The binder covered a mixed surface on its target, a bacterial PemK/MazF family toxin from a type II toxin-antitoxin system. The site took in the toxin's C-terminal helix and tail, a largely nonpolar patch of neighboring strands, and a rim of polar and basic residues.

Target sequence: MKRGDVVLVAMQGDYGKPRPALVIQSDLFNDTHASIAVAPVTTTIVDAPLFRLTVDPTPSNGLRSVSQIMVDKVVAVRRDRIRKAVGRLDDATMMRVNRAIGLWFGLAG

Starting binder, a helical protein of 93 residues: GAAELADLIRKSDRFYDRFVLALLELFVTSAEAYAREASGGGEENPDFPENMFEILFNDPEFLRRAEALKERYKAKYADDFEAFLIVERLRAQ

Computed backbone of the complex, before any changes:
Amino acid sequence: MKRGDVVLVAMQGDYGKPRPALVIQSDLFNDTHASIAVAPVTTTIVDAPLFRLTVDPTPSNGLRSVSQIMVDKVVAVRRDRIRKAVGRLDDATMMRVNRAIGLWFGLAG
Amino acid sequence: GAAELADLIRKSDRFYDRFVLALLELFVTSAEAYAREASGGGEENPDFPENMFEILFNDPEFLRRAEALKERYKAKYADDFEAFLIVERLRAQ
């Protein structure tokens, strides 16, 4: 499991149905914590481009529909709630994610 | 020219990588400590509340630590931080 993986996560309150999420935790620390930081992925598209990053489905990323990465809803999940990786985002998209996280946390301002 | 801009973008992206990864580590460790205290110091790895992001971003101690981290990374990676400032100024146009 690596930063940039799109994984299925079993979240509370959803009867165990997995939801896609993007692994954003550093690979250097993925083995040192019981929990991993992820950004939820949704198919509910909203017009908030600074914090909801739209991605198209590709064979490599494992998404089936146009989706948004929810940078404003980062959560930590227990490692044992991650079911499997379904794909990876490319480096260019991960740079968009990094910039969105930095802006949300006030790095530029 | 174009080669100089590409190098600035590369350095700026490298600064984002370094700082964002460190910030997410601080977020995870802070969230784990908060959840453990809220559960009474239990042995379990409790799930985080859905509003953990809001809780930490309204906690003065977390904000102080995040600001200190930002200042430390600006100093440690000063060349990349300078590139980040230049690129962000260009993007604001």
């Amino acid at each position: 499991m690596k930063r940039g993986d799109v994984v299925l996560v079993a979240m509370q309150g959803d009867y165990g149905k997995p939801r896609p999420a993007l692994v954003i935790q550093s690979d250097l620390f993925n083995d040192t914590h019981a929990s991993i930081a992820v950004a939820p992925v949704t198919t509910t598209i909203v017009d908030a481009p600074l914090f909801r990053l739209t991605v198209d489905p590709t064979p490599s990323n494992g998404l089936r529909s146009v989706s948004q990465i929810m940078v404003d809803k980062v959560v930590a999940v227990r490692r044992d709630r991650i079911r499997k990786a379904v794909g990876r985002l490319d480096d260019a998209t991960m740079m968009r994610v990094n910039r969105a996280i930095g802006l949300w946390f006030g790095l530029a301002g | 020219g174009a080669a100089e801009l590409a190098d600035l973008i590369r350095k700026s992206d490298r600064f984002y990588d370094r700082f964002v990864l460190a910030l997410l580590e601080l977020f995870v460790t802070s969230a784990e400590a908060y959840a453990r205290e809220a559960s009474g110091g239990g042995e379990e790895n409790p799930d985080f509340p859905e509003n953990m992001f809001e809780i930490l971003f309204n906690d003065p101690e977390f904000l102080r630590r995040a600001e200190a981290l930002k200042e430390r990374y600006k100093a440690k990676y000063a060349d990349d931080f300078e590139a980040f400032l230049i690129v962000e100024r260009l993007r604001a146009q």

The binder's first helix ran across the site, setting V20, L23, L24, F27 and V28 against target residues that included I101, F105, I24, V74 and A37. The loop after it reached target R78 and R81, while the other helices gathered around target W104, F105 and L107. All structures and all effects of sequence changes described here were computed rather than measured. Each mutant was compared with the reference, the best design up to that point, which at first was the starting binder.

F48P produced a large predicted gain in affinity. In the binder's loop, phenylalanine had rested against target S35 and A76. Proline kept only A76, but binder N45 now reached target A34, and binder F53 reached target D72. Because proline restricts the backbone, it may have settled the loop into a better-fitting shape. This mutant became the reference.

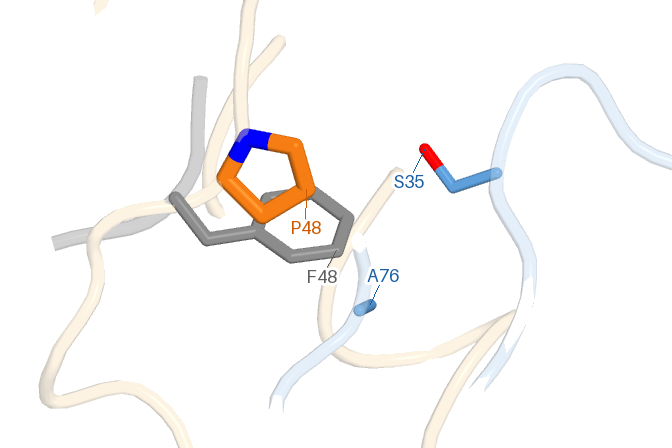
F48P beside target S35 and A76, with the old side chain in gray, the new one in orange and target residues in blue. Only one of the repeated predictions is pictured each time, with dashes for its possible hydrogen bonds; some don't hold up in repeat predictions, and the text doesn't count them.

F27R+F84L was strongly disfavored by the calculation. Binder F27 in the first helix had covered target V74, V75 and A76, and binder F84 in the fourth had met target L107 and A108. The mutant could not be placed reliably on the target, so its contacts were unknown. Burying a charge against a nonpolar strand was a plausible cause, although the edits were not tested separately.

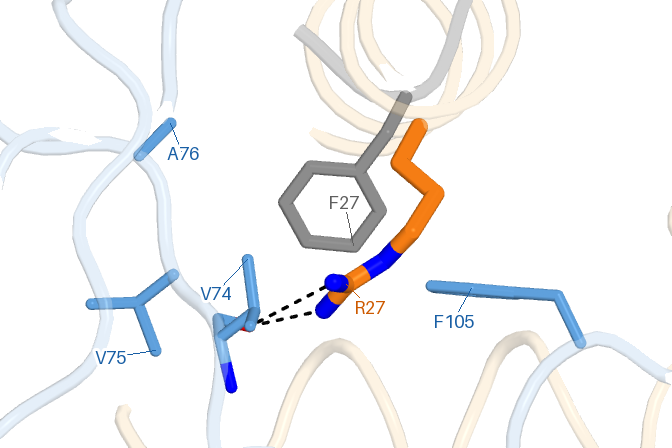
F27R with target V74, V75, A76 and F105.

With F53M+A66V, predicted affinity increased. Methionine in the second helix retained the ring's contacts with target D72, V74 and W104 and added F105. Valine in the third helix grazed the same F105, where alanine had made no steady contact, and binder L24 gained target A37. Either edit could have improved the nonpolar fit, and both were carried forward.

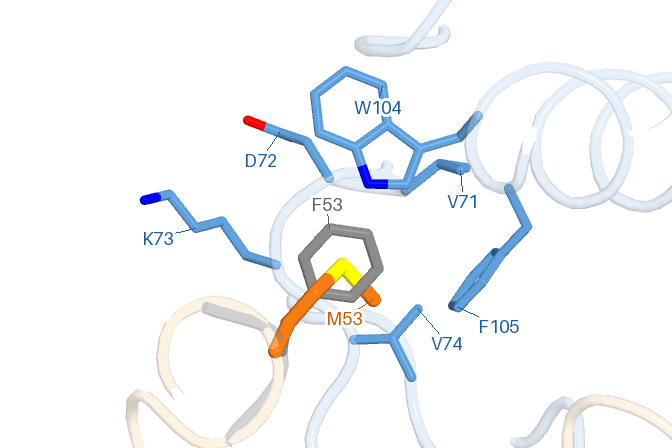
F53M among target D72, V74, W104 and F105.

L21Y was predicted to be neutral and was not kept. Like leucine, tyrosine at this first-helix position lay against target R3 and S26, so the larger ring found no new partner. Elsewhere, a salt bridge between binder E88 and target R99 disappeared without evident net cost.

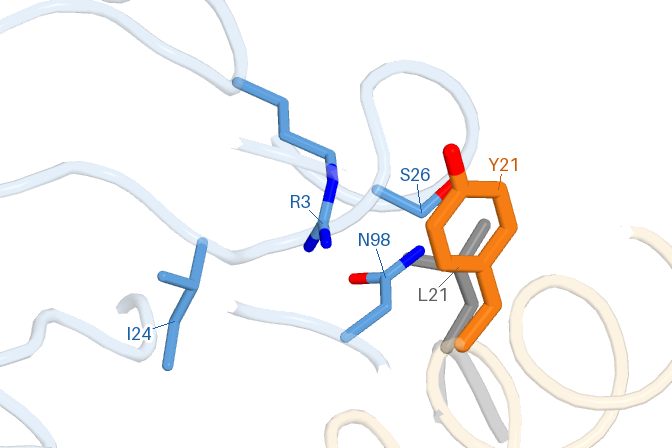
L21Y near target R3 and S26.

E25L left predicted affinity essentially unchanged. Glutamate in the first helix had leaned on target F29, and leucine touched both F29 and H33. The position apparently neither required a charge nor rewarded extra nonpolar surface, and the reference stood.

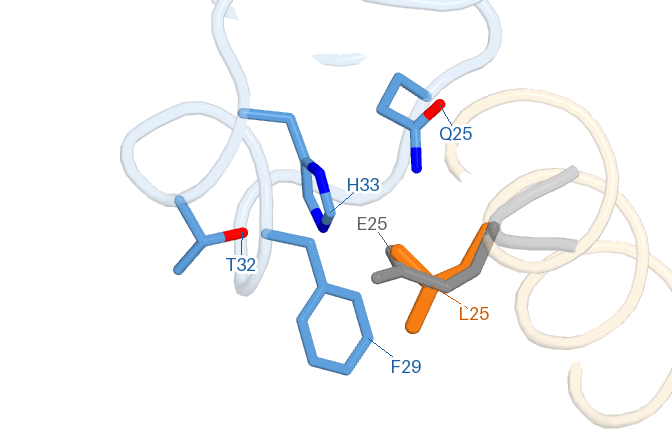
E25L alongside target Q25, F29 and H33.

D17E was predicted to be beneficial. Aspartate in the first helix had hydrogen-bonded to target N98, whereas the longer glutamate simply lay against it. Binder K70 gained a hydrogen bond to the backbone of target F105, and binder M53 lost target D72. The local contacts did not explain the gain, which may have reflected a small shift in how the binder sat. The edit joined the reference.

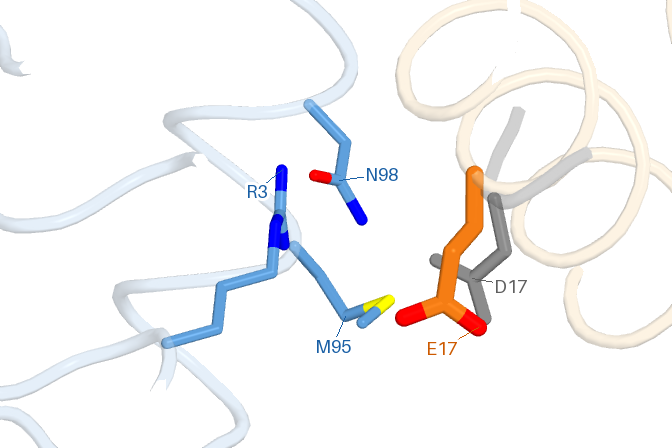
D17E with target R3, M95 and N98.

The calculation was indifferent to T29S. Both threonine and serine in the first helix only brushed target H33, so the lost methyl group probably contributed little. Threonine was retained.

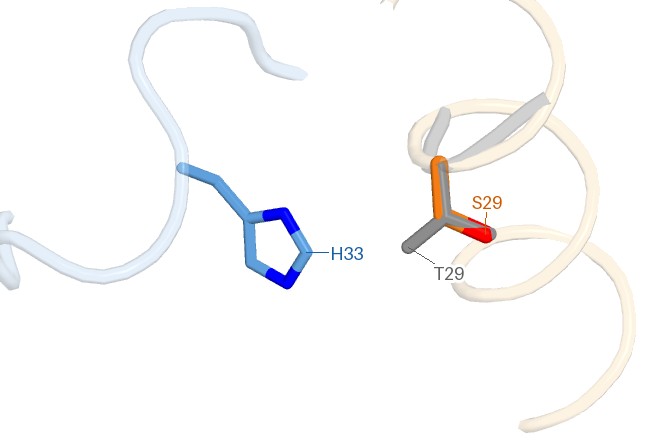
T29S next to target H33.

F19M+L23Q brought a predicted loss and was set aside. These first-helix positions still met target L107 and F105, respectively, but binder F15, L24 and V28 lost contact with target L107, A37 and I36, in that order. New polar interactions, including a salt bridge from binder E17 to target R3, did not compensate. A polar amide may have been a poor neighbor for target F105, though the methionine could have shared the blame.

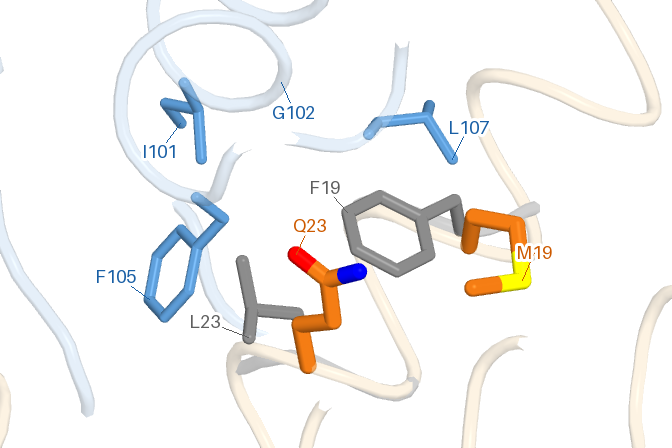
L23Q and F19M facing target I101, G102, F105 and L107.

E50A made no appreciable difference to predicted affinity and was not adopted. The loop glutamate had only skimmed target M11, Q12 and V75, and alanine kept a faint contact with V75, as suited a peripheral position. Added contacts from binder M53 to target D72 and K73 brought no net benefit.

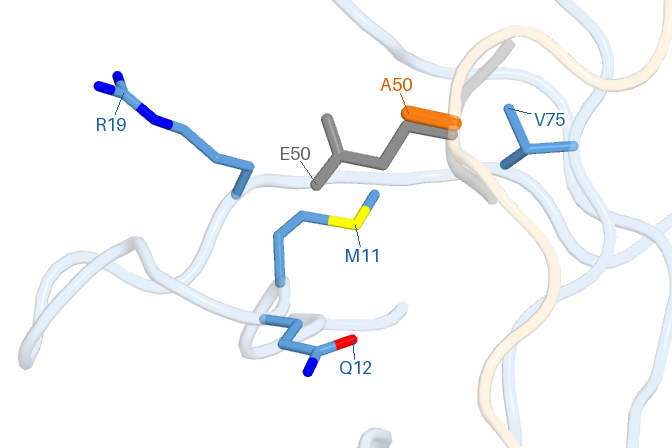
E50A near target M11, Q12 and V75.

Predicted affinity decreased with Y16G+L24V, so the reference was unchanged. Tyrosine in the first helix had spanned target N98, R99, G102 and L107, whereas glycine scarcely reached N98. Valine kept target I24 but exchanged A37 for Q25, and binder V28 lost target S35 and I36. Both new residues were smaller and less helix-favoring than the old ones, so poorer packing or a less stable helix could have been responsible.

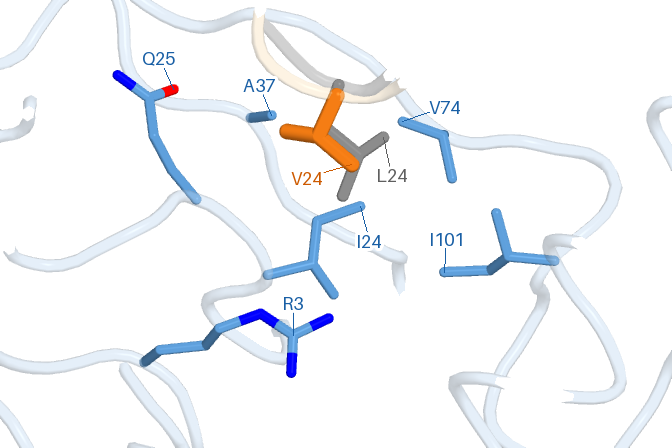
L24V with target I24, Q25 and A37.

D47R+K70Y was predicted to be highly deleterious and was discarded. The loop aspartate had formed salt bridges with target R78 and R81; arginine removed them and put a positive charge close to R81. In the third helix, tyrosine stayed against target L107 but lost the lysine's hydrogen bonds to the backbone of target F105 and G106. Each edit removed well-matched polar chemistry, and their shares of the loss could not be separated.

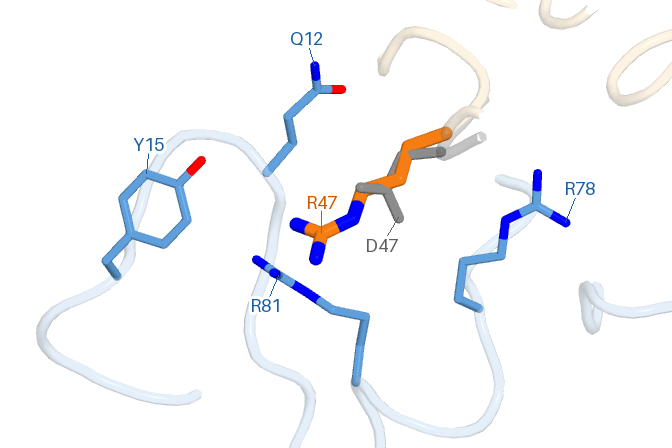
D47R beside target Q12, R78 and R81.

Y16S+F57M was favored by the calculation. Serine kept only target N98 from the tyrosine's broad footprint, and methionine in the second helix kept target F105 while giving up W104. Binder V28 gained target F29, and binder E88 gained target R99. The smaller side chains may have let the binder settle differently, but the contacts offered no firm explanation. Both edits entered the reference, showing that the tyrosine ring was dispensable, at least alongside F57M.

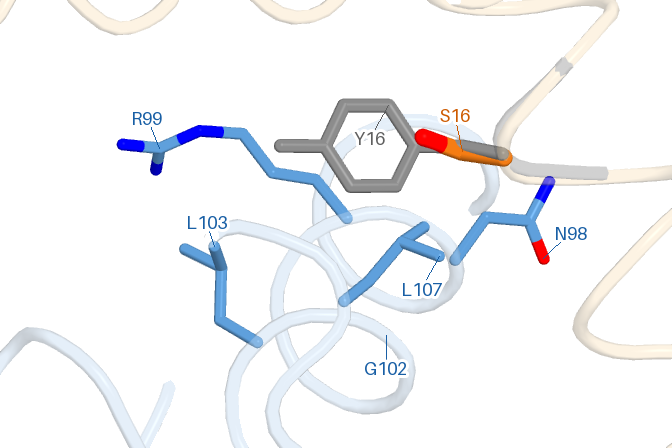
Y16S with target N98, R99, G102 and L107.

D13N gave neither a predicted gain nor a loss. Acid and amide alike rested on target M95 from the first helix, suggesting that the charge mattered little there. Aspartate stayed.

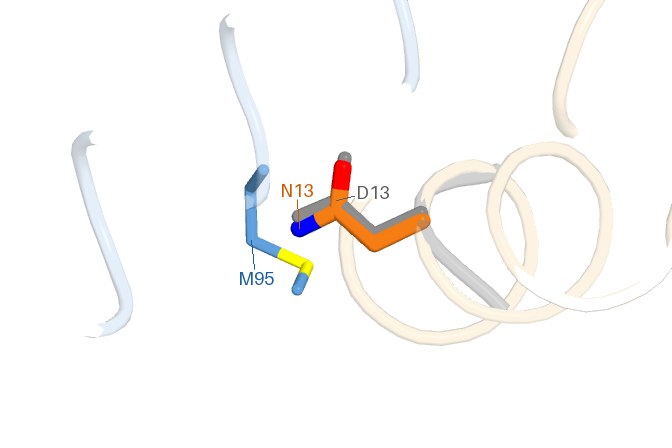
D13N next to target M95.

E50D was neutral in the calculation and was not kept. In this reference the loop glutamate lay against target M11, while the shorter aspartate made only glancing contact with M11 and V75. Together with E50A, this pointed to a tolerant position.

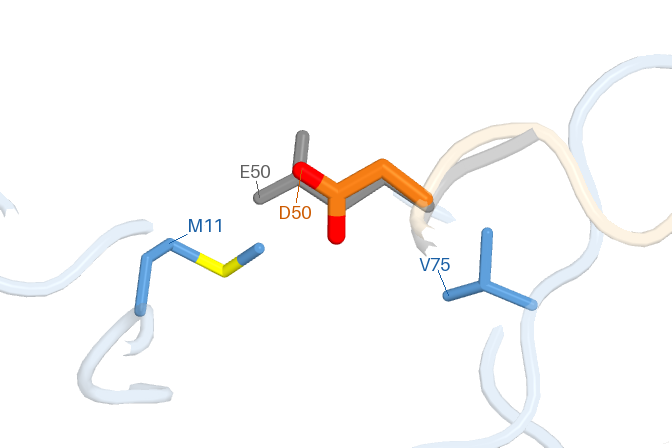
E50D near target M11 and V75.

The calculation disfavored F19I+M57E, and the reference held. Isoleucine in the first helix preserved the contact with target L107, while glutamate in the second met target W104 in place of F105. Binder S16 also lost target N98. A carboxylate beside aromatic rings may have been costly to bury. However, both mutants that replaced binder F19 fared worse, so its ring may also have mattered.

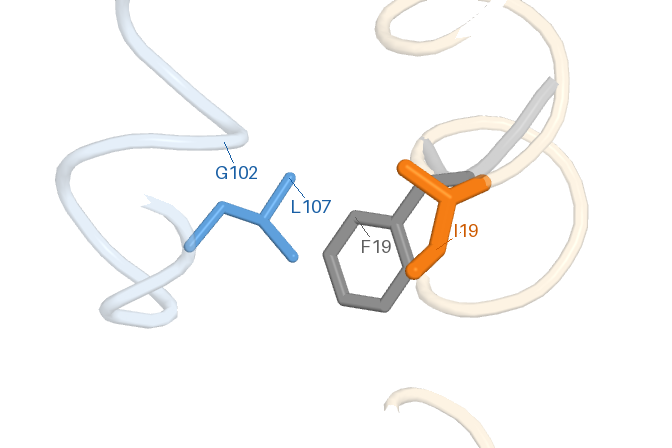
F19I beside target G102 and L107.

S16H+E32L caused a large predicted loss and was not carried forward. Histidine met target R99 instead of N98. Farther along the first helix, glutamate had hydrogen-bonded to target H33 and to the backbone of A34 and S35, whereas leucine hardly reached S35. Binder V28 also lost target F29, S35 and I36. Removal of this polar anchor was a likely cause, although an effect of histidine could not be excluded.

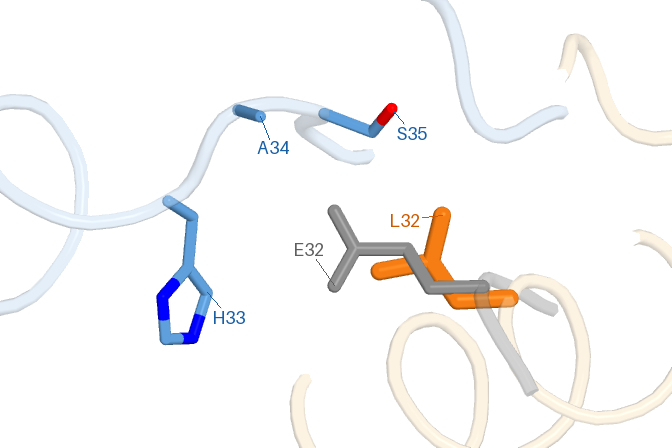
E32L with target H33, A34 and S35.

The best design overall was therefore Y16S+D17E+F48P+F53M+F57M+A66V. It had a confidently modelled interface and a large predicted gain over the starting binder.

Final sequence: GAAELADLIRKSDRFSERFVLALLELFVTSAEAYAREASGGGEENPDPPENMMEILMNDPEFLRRVEALKERYKAKYADDFEAFLIVERLRAQ

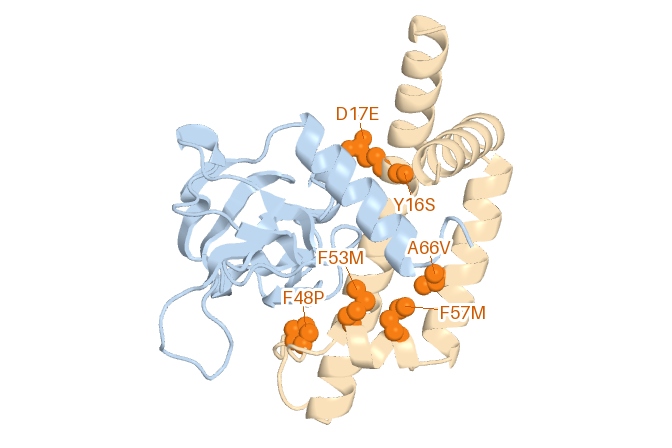
The final complex, with the target in pale blue, the binder in pale orange and side chains that differ from the start as orange spheres.

Taken together, the predictions favored a nonpolar center held by polar anchors. Binder V20, L24, F27 and V28 covered target I101, I24 and the strand patch. Binder L23, M53, M57 and F62 surrounded target F105, and binder F15, F19 and F84 met target L107. Around this center, the favored designs had an acid at binder position 47 for target R78 and R81, glutamate at 32 for target H33 through S35, and lysine at 70 for the backbone at the end of the target's C-terminal helix. Proline at binder position 48 and glutamate at 17 were each favored as single edits, whereas serine at 16, methionine at 53 and 57, and valine at 66 were tested only in pairs. Binder positions 13, 21, 25, 29 and 50 tolerated the substitutions tried. The disfavored mutants all carried paired edits, but they suggested what to avoid: polar or charged side chains in the nonpolar center, glycine or a shortened L24 in the first helix, a positive charge facing target R81, and replacements that strip the anchors of their hydrogen bonds.